Side-chain swaps in a nanobody against an EthD domain-containing protein

The target was an EthD domain-containing protein from Actinomycetota.

Target sequence: MRYDLTPATSEDPVTKIVWLLKKSDHLTTEEFQDWWLHSHAPHARKAPGLKRYVINFARQVDDLAGRPTTPCDWDGVAEQWFDDDEALNAAYSRPVSSDIRADTMAHVSRLERIIVREIDIEPIPDS

Starting nanobody, numbered sequentially along the chain: EVQLVESGGGLVQAGGSLRLSCVASGITVEKNLMAWYRQPPGNERDWVATIYKDRTGYADSVKGRFTVSRDNAKNTLYLQMNSLEPEDTATYYCWDSKNFIWGQGTLVTVSS

Predicted complex (target, then binder):
Amino acid sequence: MRYDLTPATSEDPVTKIVWLLKKSDHLTTEEFQDWWLHSHAPHARKAPGLKRYVINFARQVDDLAGRPTTPCDWDGVAEQWFDDDEALNAAYSRPVSSDIRADTMAHVSRLERIIVREIDIEPIPDS
Amino acid sequence: EVQLVESGGGLVQAGGSLRLSCVASGITVEKNLMAWYRQPPGNERDWVATIYKDRTGYADSVKGRFTVSRDNAKNTLYLQMNSLEPEDTATYYCWDSKNFIWGQGTLVTVSS
């Protein structure tokens, strides 16, 4: 039996954009999370070509493996997947994207983006 | 039906003041996060100020010069603009975050 470590036609990367969000000081954490989940995401999820959309709300853990943690500077992370860069660009070039960005800017004081190449590392199953 | 109508724009000399109004119907401005944006000629809309409950926030470029407020009895949002600069020239819009809706805008021109 032979296997090929390099799939012949799957070299096009899945395009993923990651947004880091710091809430505005005029919102509580509960208000920020409620806005994002119930007001903003219903509009943002309609982007054509969007294959997956994940909201990550930051939470504080006081202790990790016996070590005290420091507060995270970020309040949340959005992850969005597209088939390729062309699909990402098309989704973000829509007229409604300006309204979505404007809505974000009313609720966040800091916004950063990372366009990433995602590599899925399969964990070793439990024995 | 939700409607937002801005007014109070006009031509003003640098250093001058204007007060913009946004009259709302179909919503209660007291309950929603309301914001002002501006769109300079040939540019995207930029956030200016937000009011939600008793809290306000401002863009760095307008802090200390602009004040957002509301009159709940008149269901009206205000933007007081002082010490205006030519760079404040833009069409100003009010925004209701809950309903994802803009007004039609009011033009502010600041001449040197």
């Amino acid at each position: 039996m032979r296997y090929d470590l390099t799939p012949a036609t799957s070299e096009d990367p899945v395009t993923k954009i990651v947004w880091l969000l710091k809430k505005s000081d005029h919102l509580t954490t509960e208000e920020f999370q409620d806005w994002w989940l119930h007001s903003h995401a219903p509009h943002a999820r309609k982007a054509p070509g969007l294959k997956r959309y994940v909201i990550n709300f930051a939470r504080q853990v006081d202790d990790l493996a016996g070590r005290p943690t420091t507060p995270c500077d970020w309040d949340g992370v959005a992850e969005q997947w597209f088939d390729d860069d062309e699909a990402l660009n098309a989704a973000y070039s829509r007229p409604v994207s300006s309204d979505i960005r404007a809505d974000t800017m009313a609720h966040v004081s800091r916004l950063e983006r990372i366009i990433v190449r995602e590599i899925d590392i399969e964990p070793i199953p439990d024995s | 039906e939700v409607q937002l109508v801005e007014s109070g724009g006009g031509l003003v000399q640098a250093g001058g003041s204007l007060r913009l109004s946004c009259v709302a119907s179909g919503i209660t401005v007291e309950k929603n996060l309301m914001a002002w944006y501006r769109q300079p000629p040939g540019n995207e809309r930029d956030w200016v100020a937000t009011i939600y409950k008793d809290r306000t926030g401002y863009a760095d470029s307008v802090k200390g010069r602009f004040t957002v407020s509301r009159d709940n009895a008149k269901n009206t949002l205000y933007l007081q603009m002082n010490s205006l600069e030519p760079e404040d020239t833009a069409t100003y819009y009010c925004w209701d975050s809950k309903n994802f809706i803009w007004g039609q805008g009011t033009l502010v021109t600041v001449s040197s």

Nothing here was measured: every structure and every effect on binding is a computed prediction.

The first mutant, R55Y, was predicted to bind far less tightly than the starting design, which served as the incumbent. In the binder's CDR2, Arg55 had lain against the target's His26, hydrogen-bonded to its backbone and formed a salt bridge with target Glu31. The mutant gave no reliable pose, so its contacts were unknown. Tyrosine has no positive charge to offer Glu31, a plausible reason for the loss.

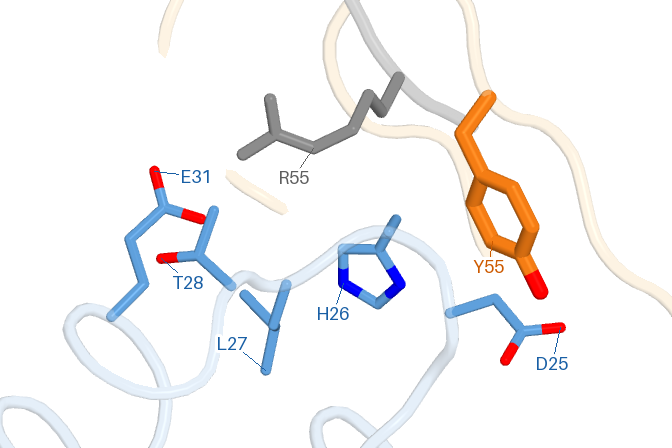
R55Y near target His26, Leu27 and Glu31, with the old side chain gray, the new one orange and the target's residues blue. These views use one predicted model apiece and draw its polar contacts as dashes; a bond that most other predictions lack is treated as absent in the text.

The L33G+A35G+S97G change hurt predicted binding. In CDR1, Leu33 had rested on target His107 and Ala35 had grazed target Ala106, while Ser97 in CDR3 had hydrogen-bonded to target Asp103 and His107. No dependable complex emerged. Three glycines would strip away these side-chain contacts and loosen the backbone, though the cost could not be divided among them.

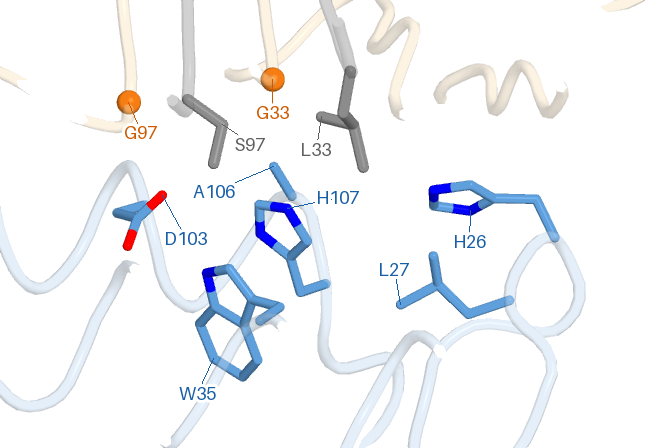
S97G and L33G near target Asp103, Ala106 and His107.

Y52W+G57R+F100Q rendered the modelled binder much less sticky. Tyr52 in CDR2 had leaned on target Leu27 and Glu31, and Gly57 had just reached target His26. In CDR3, Phe100 had nestled against His43, Asp99, Ile100 and Asp103 of the target. The mutant could not be placed with confidence. Crowding at CDR2 or loss of the CDR3 ring could each have been responsible.

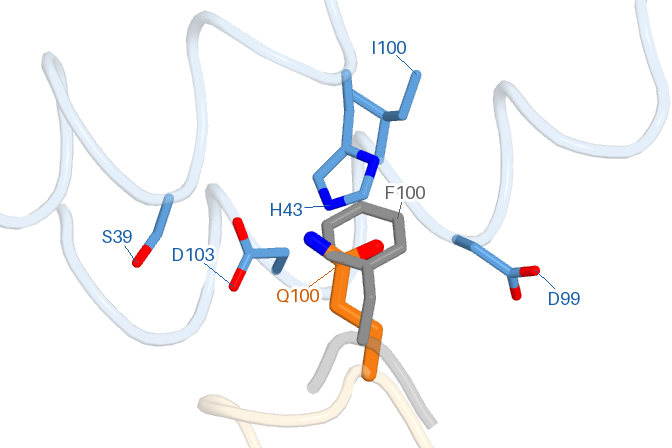
F100Q near target His43, Asp99, Ile100 and Asp103.

The complex with the L33I mutant was predicted to be far weaker than the incumbent's. The binder's Leu33 had contacted target His107, but no trustworthy arrangement was found for isoleucine. The two residues match in size and greasiness, so branching next to the backbone may have been a poor fit. The old contact alone did not explain so large a drop.

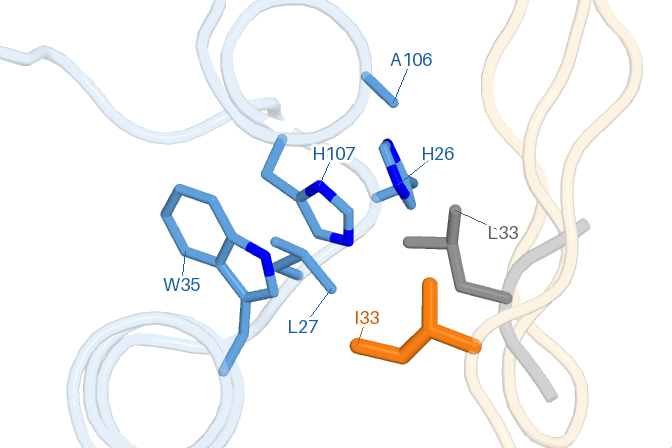
L33I near target Leu27, Ala106 and His107.

The F100I swap badly hurt computed binding. It replaced the binder's ring against target His43, Asp99, Ile100 and Asp103 with a shorter, branched side chain, and the pose became uncertain. Hydrophobicity alone was apparently insufficient; the patch seemed to need a broad, flat surface.

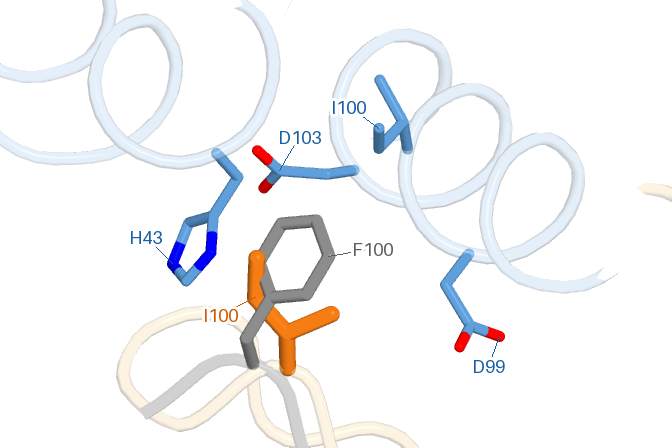
F100I near target His43, Asp99, Ile100 and Asp103.

R55L+W95Y+F100Y left the binder much less sticky in the prediction. Leucine could not reproduce Arg55's polar bonds to target His26 and Glu31. The other swaps altered the CDR3 rings around target Asp103, which Trp95 had both covered and hydrogen-bonded. No convincing pose resulted. Losing the arginine was a reasonable suspect, given R55Y, but the swaps were not separated.

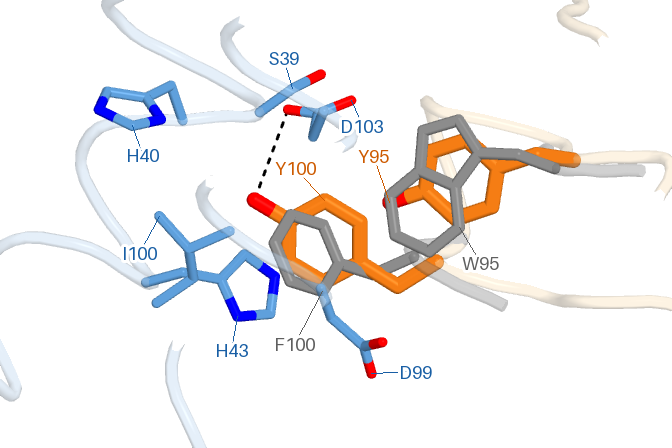
F100Y and W95Y near target His43, Asp99 and Asp103.

The K53N+R55L+W95R mutant was expected to bind far less tightly than the incumbent. The binder's Lys53 and Arg55 had each formed a salt bridge with target Glu31, and this mutant removed both charges while replacing Trp95 beside target Asp103. Its placement was unresolved. Leaving Glu31 without either partner probably mattered, and the arginine at 95 could not be judged separately.

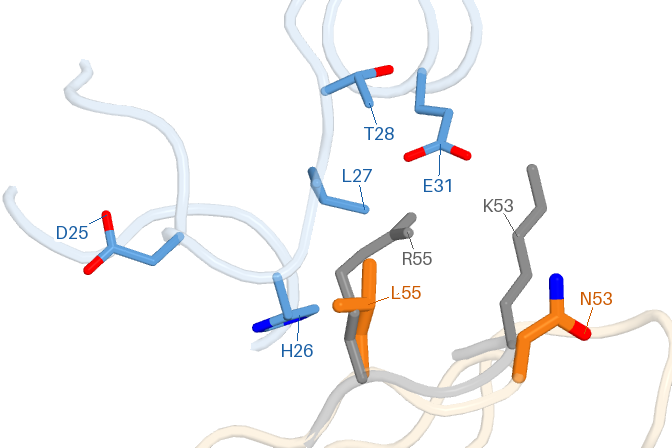
R55L and K53N, laid onto the earlier design's pose, near target His26 and Glu31.

The F100D change sharply hurt predicted binding. The binder lost its ring against target His43 and Ile100, and no credible complex formed in the model. In the old pose, the new carboxylate would have sat near target Asp99 and Asp103, so charge repulsion likely compounded the lost packing.

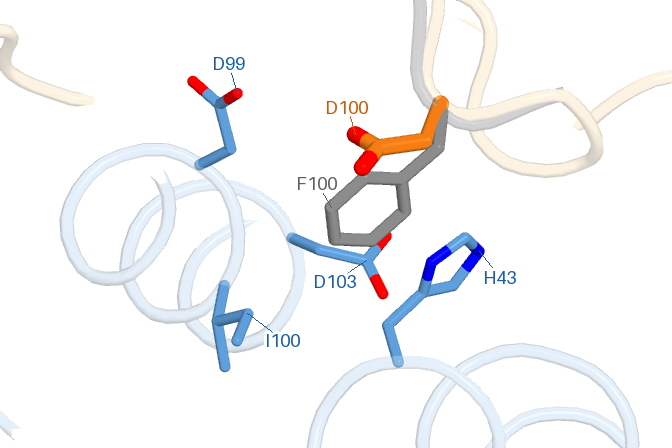
F100D, laid onto the earlier design's pose, near target His43, Asp99, Ile100 and Asp103.

L33K made the modelled binder far less sticky. A flexible, charged lysine replaced the leucine that had lain on target His107, and the mutant had no well-defined pose. Together with L33I, this suggested that binder position 33 was sensitive to both shape and polarity.

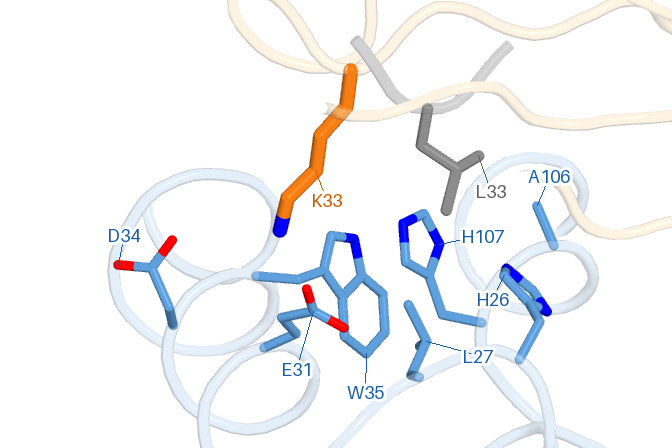
L33K near target Leu27, Trp35 and His107.

The S97Q mutant was predicted to bind more tightly than the incumbent. The binder's Ser97 had hydrogen-bonded to target Asp103 and His107. Gln97 kept the bond to Asp103, reached target Ser39 with another, and now packed against His107. The longer polar side chain appeared to span this space better, even though framework Tyr37 lost its bond to the backbone of target Ala106. S97Q became the incumbent.

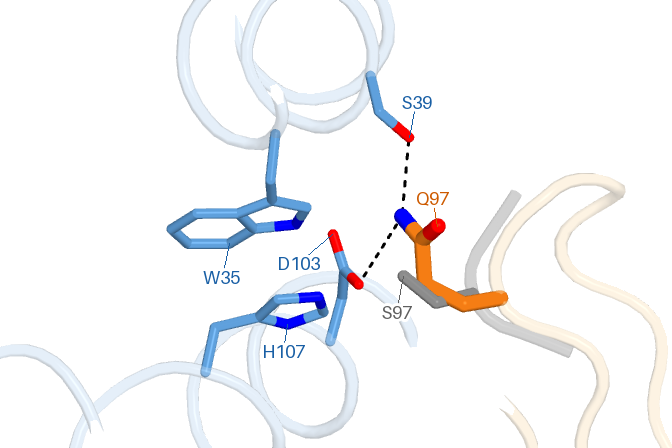
S97Q near target Ser39, Asp103 and His107.

On that background, R55M severely hurt computed binding, and no reliable pose was obtained. Methionine retains much of arginine's length, but cannot pair with target Glu31 or donate a side-chain hydrogen bond to the backbone of target His26. As with tyrosine, the missing charged tip was the likely problem at binder position 55.

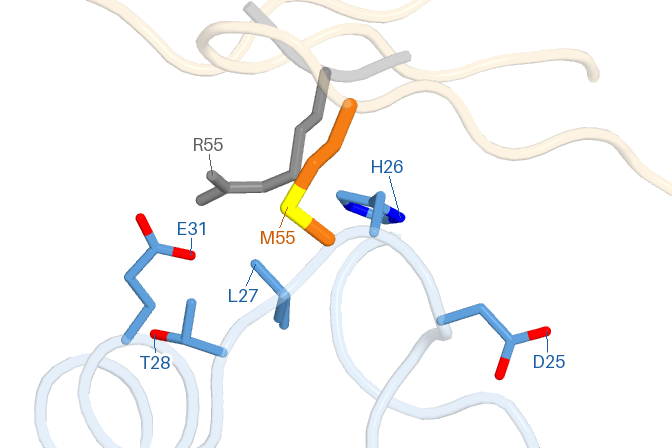
R55M near target His26 and Glu31.

F100Y left the binder about as sticky as the incumbent in the prediction. Its Tyr100 preserved the phenylalanine's contacts with target His43, Asp99, Ile100 and Asp103, and added a hydrogen bond to Asp103. The ring seemed to be what counted, with the new bond perhaps only repaying the water it displaced. The swap was not kept, but it pointed suspicion for the R55L+W95Y+F100Y result toward the other two swaps.

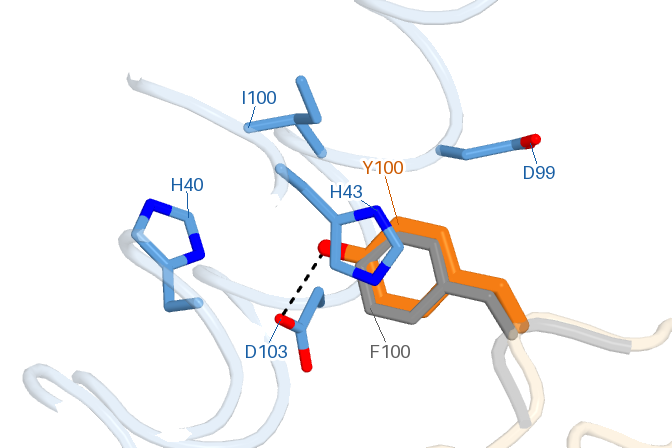
F100Y near target His43, Asp99, Ile100 and Asp103.

The complex with L33F+T56Y+F100L was predicted to be much weaker than the incumbent's. The binder's Leu33 had met target His107, Thr56 in CDR2 had only brushed target His26, and Phe100 had covered the patch around target His43. The mutant's pose was undetermined. Another loss of the ring at 100 fitted the earlier pattern, although the bulkier residues at 33 and 56 might also have contributed.

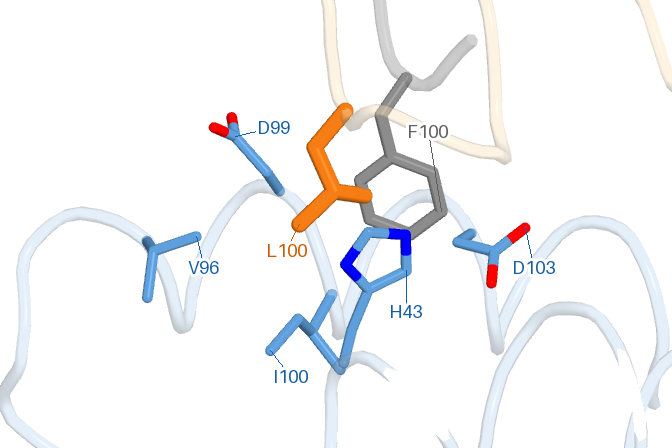
F100L near target His43, Asp99, Ile100 and Asp103.

The L33F+Y52V+F100Y change helped predicted binding. The binder's Phe33 touched target Ala106 as well as His107. Val52 largely gave up the tyrosine's contacts with target Leu27 and Glu31, while Tyr100 held the same patch as phenylalanine, this time without a hydrogen bond. Elsewhere in the binder, Trp47 gained contact with target His26, Trp95 picked up a hydrogen bond to target Asp103, and Gln97 traded its bond to target Ser39 for one to His107.

Since F100Y alone had been neutral, the gain plausibly came from positions 33 and 52, perhaps with the smaller valine making room for the new ring, but neither swap was isolated. All three were carried into the new incumbent.

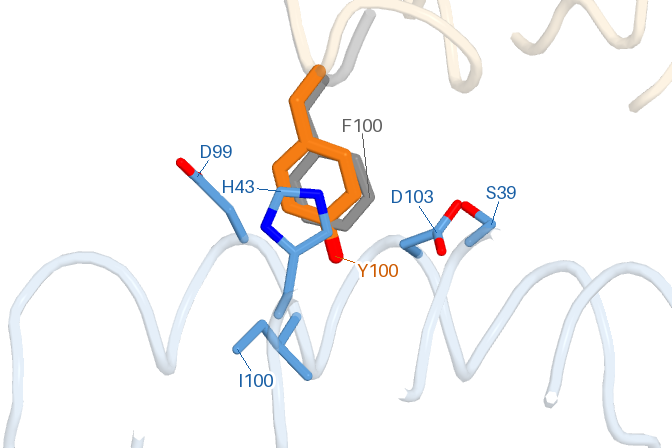
F100Y near target His43, Asp99, Ile100 and Asp103.

F33Y+T56I+Q97Y rendered the modelled binder far less sticky. Its Phe33 had sat against target Ala106 and His107, Gln97 had contacted and hydrogen-bonded to His107, and Thr56 had skimmed target His26. No secure placement was found. Two tyrosines may have overcrowded the space around His107, though the isoleucine could not be excluded as a cause.

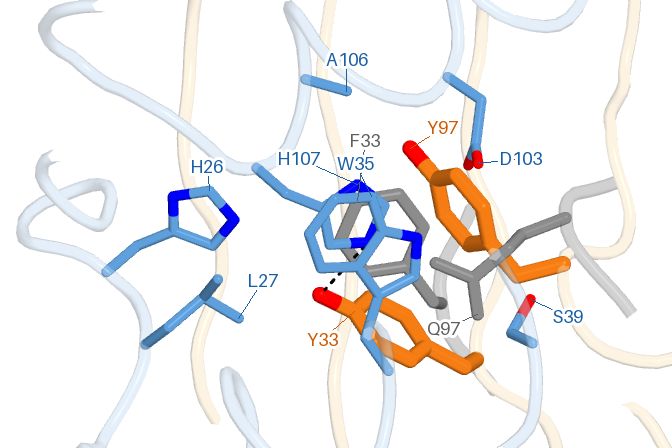
Q97Y and F33Y near target Ser39, Asp103, Ala106 and His107.

The G57A mutant was predicted to bind far less tightly than the incumbent. In CDR2, Ala57 pressed on target His26, which glycine had scarcely reached. However, the binder's Trp47 lost its own contact with His26, and Arg45 lost a backbone hydrogen bond to target Arg101. Even one methyl group seemed enough to disturb the framework's seating, consistent with the poor result of the mutant containing G57R.

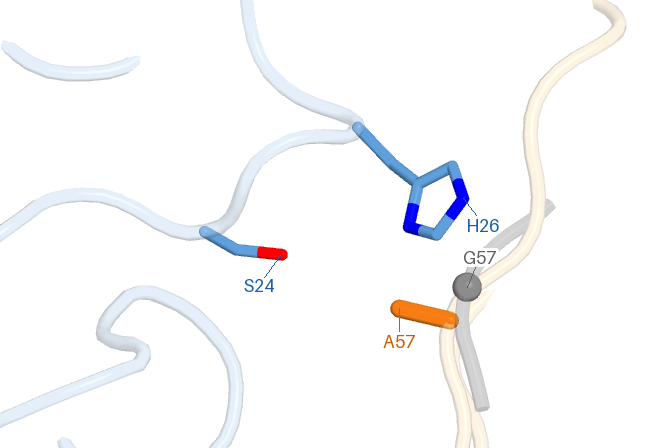
G57A near target Ser24 and His26.

The W95K change helped predicted binding. In CDR3, Trp95 had lain against target Asp103 and hydrogen-bonded to it, whereas Lys95 formed a salt bridge with it. The binder's Phe33 shifted from target Ala106 to Leu27, and Tyr37 gained contacts with target Asp103 and Ala106. Tyr37 also lost its hydrogen bond to the backbone of target Ala102, and Arg45 its backbone bond to target Arg101. A slim, positive side chain apparently suited this acidic spot and let its neighbours resettle. The earlier W95R had been tried only with both Glu31 salt bridges removed, so it was no evidence against positive charge here. W95K was kept.

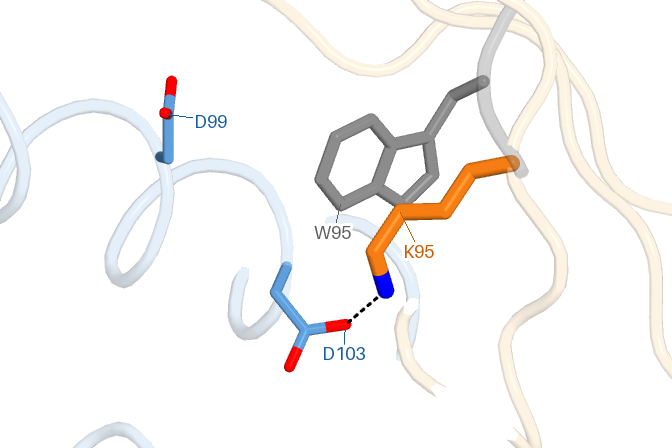
W95K near target Asp99 and Asp103.

The best design overall was L33F+Y52V+W95K+S97Q+F100Y. It had a confidently modelled interface and was predicted to bind far better than the start.

Final sequence: EVQLVESGGGLVQAGGSLRLSCVASGITVEKNFMAWYRQPPGNERDWVATIVKDRTGYADSVKGRFTVSRDNAKNTLYLQMNSLEPEDTATYYCKDQKNYIWGQGTLVTVSS

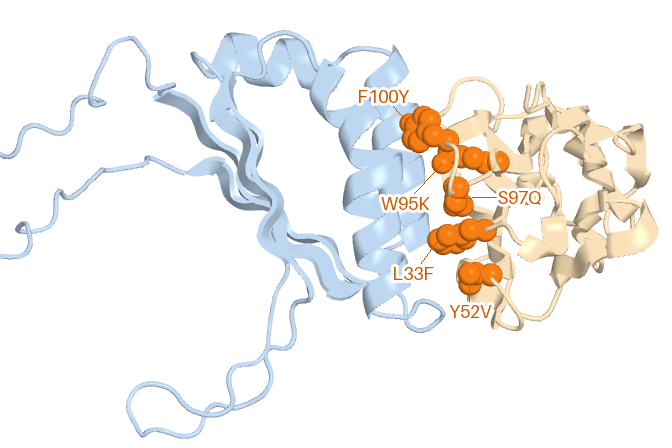
The whole final complex, with the target pale blue, the binder pale orange and the side chains that differ from the start as orange spheres.

The predictions favored a binder that engaged two regions of this target. At target His26, Leu27 and Glu31, they favored arginine at binder position 55, with Lys53 as a second partner for Glu31, and glycine at 57, leaving Trp47 and Thr50 against His26. A large ring at 52 was dispensable, at least alongside Phe33, which reached both Leu27 and His107.

Along the target helix from Ser98 to His107 and the nearby Ser39 and His43, they favored lysine at binder position 95 for Asp103, glutamine at 97 against His107, and phenylalanine or tyrosine at 100 against His43 and Asp103. Framework Tyr37, Glu44, Arg45 and Trp102 also met this helix, including salt bridges from Glu44 to target Arg101 and from Arg45 to target Asp99, but were never varied. The predictions disfavored uncharged replacements for Arg55, added bulk at 57, isoleucine or lysine at 33, and a nonaromatic residue, whether greasy or acidic, at 100.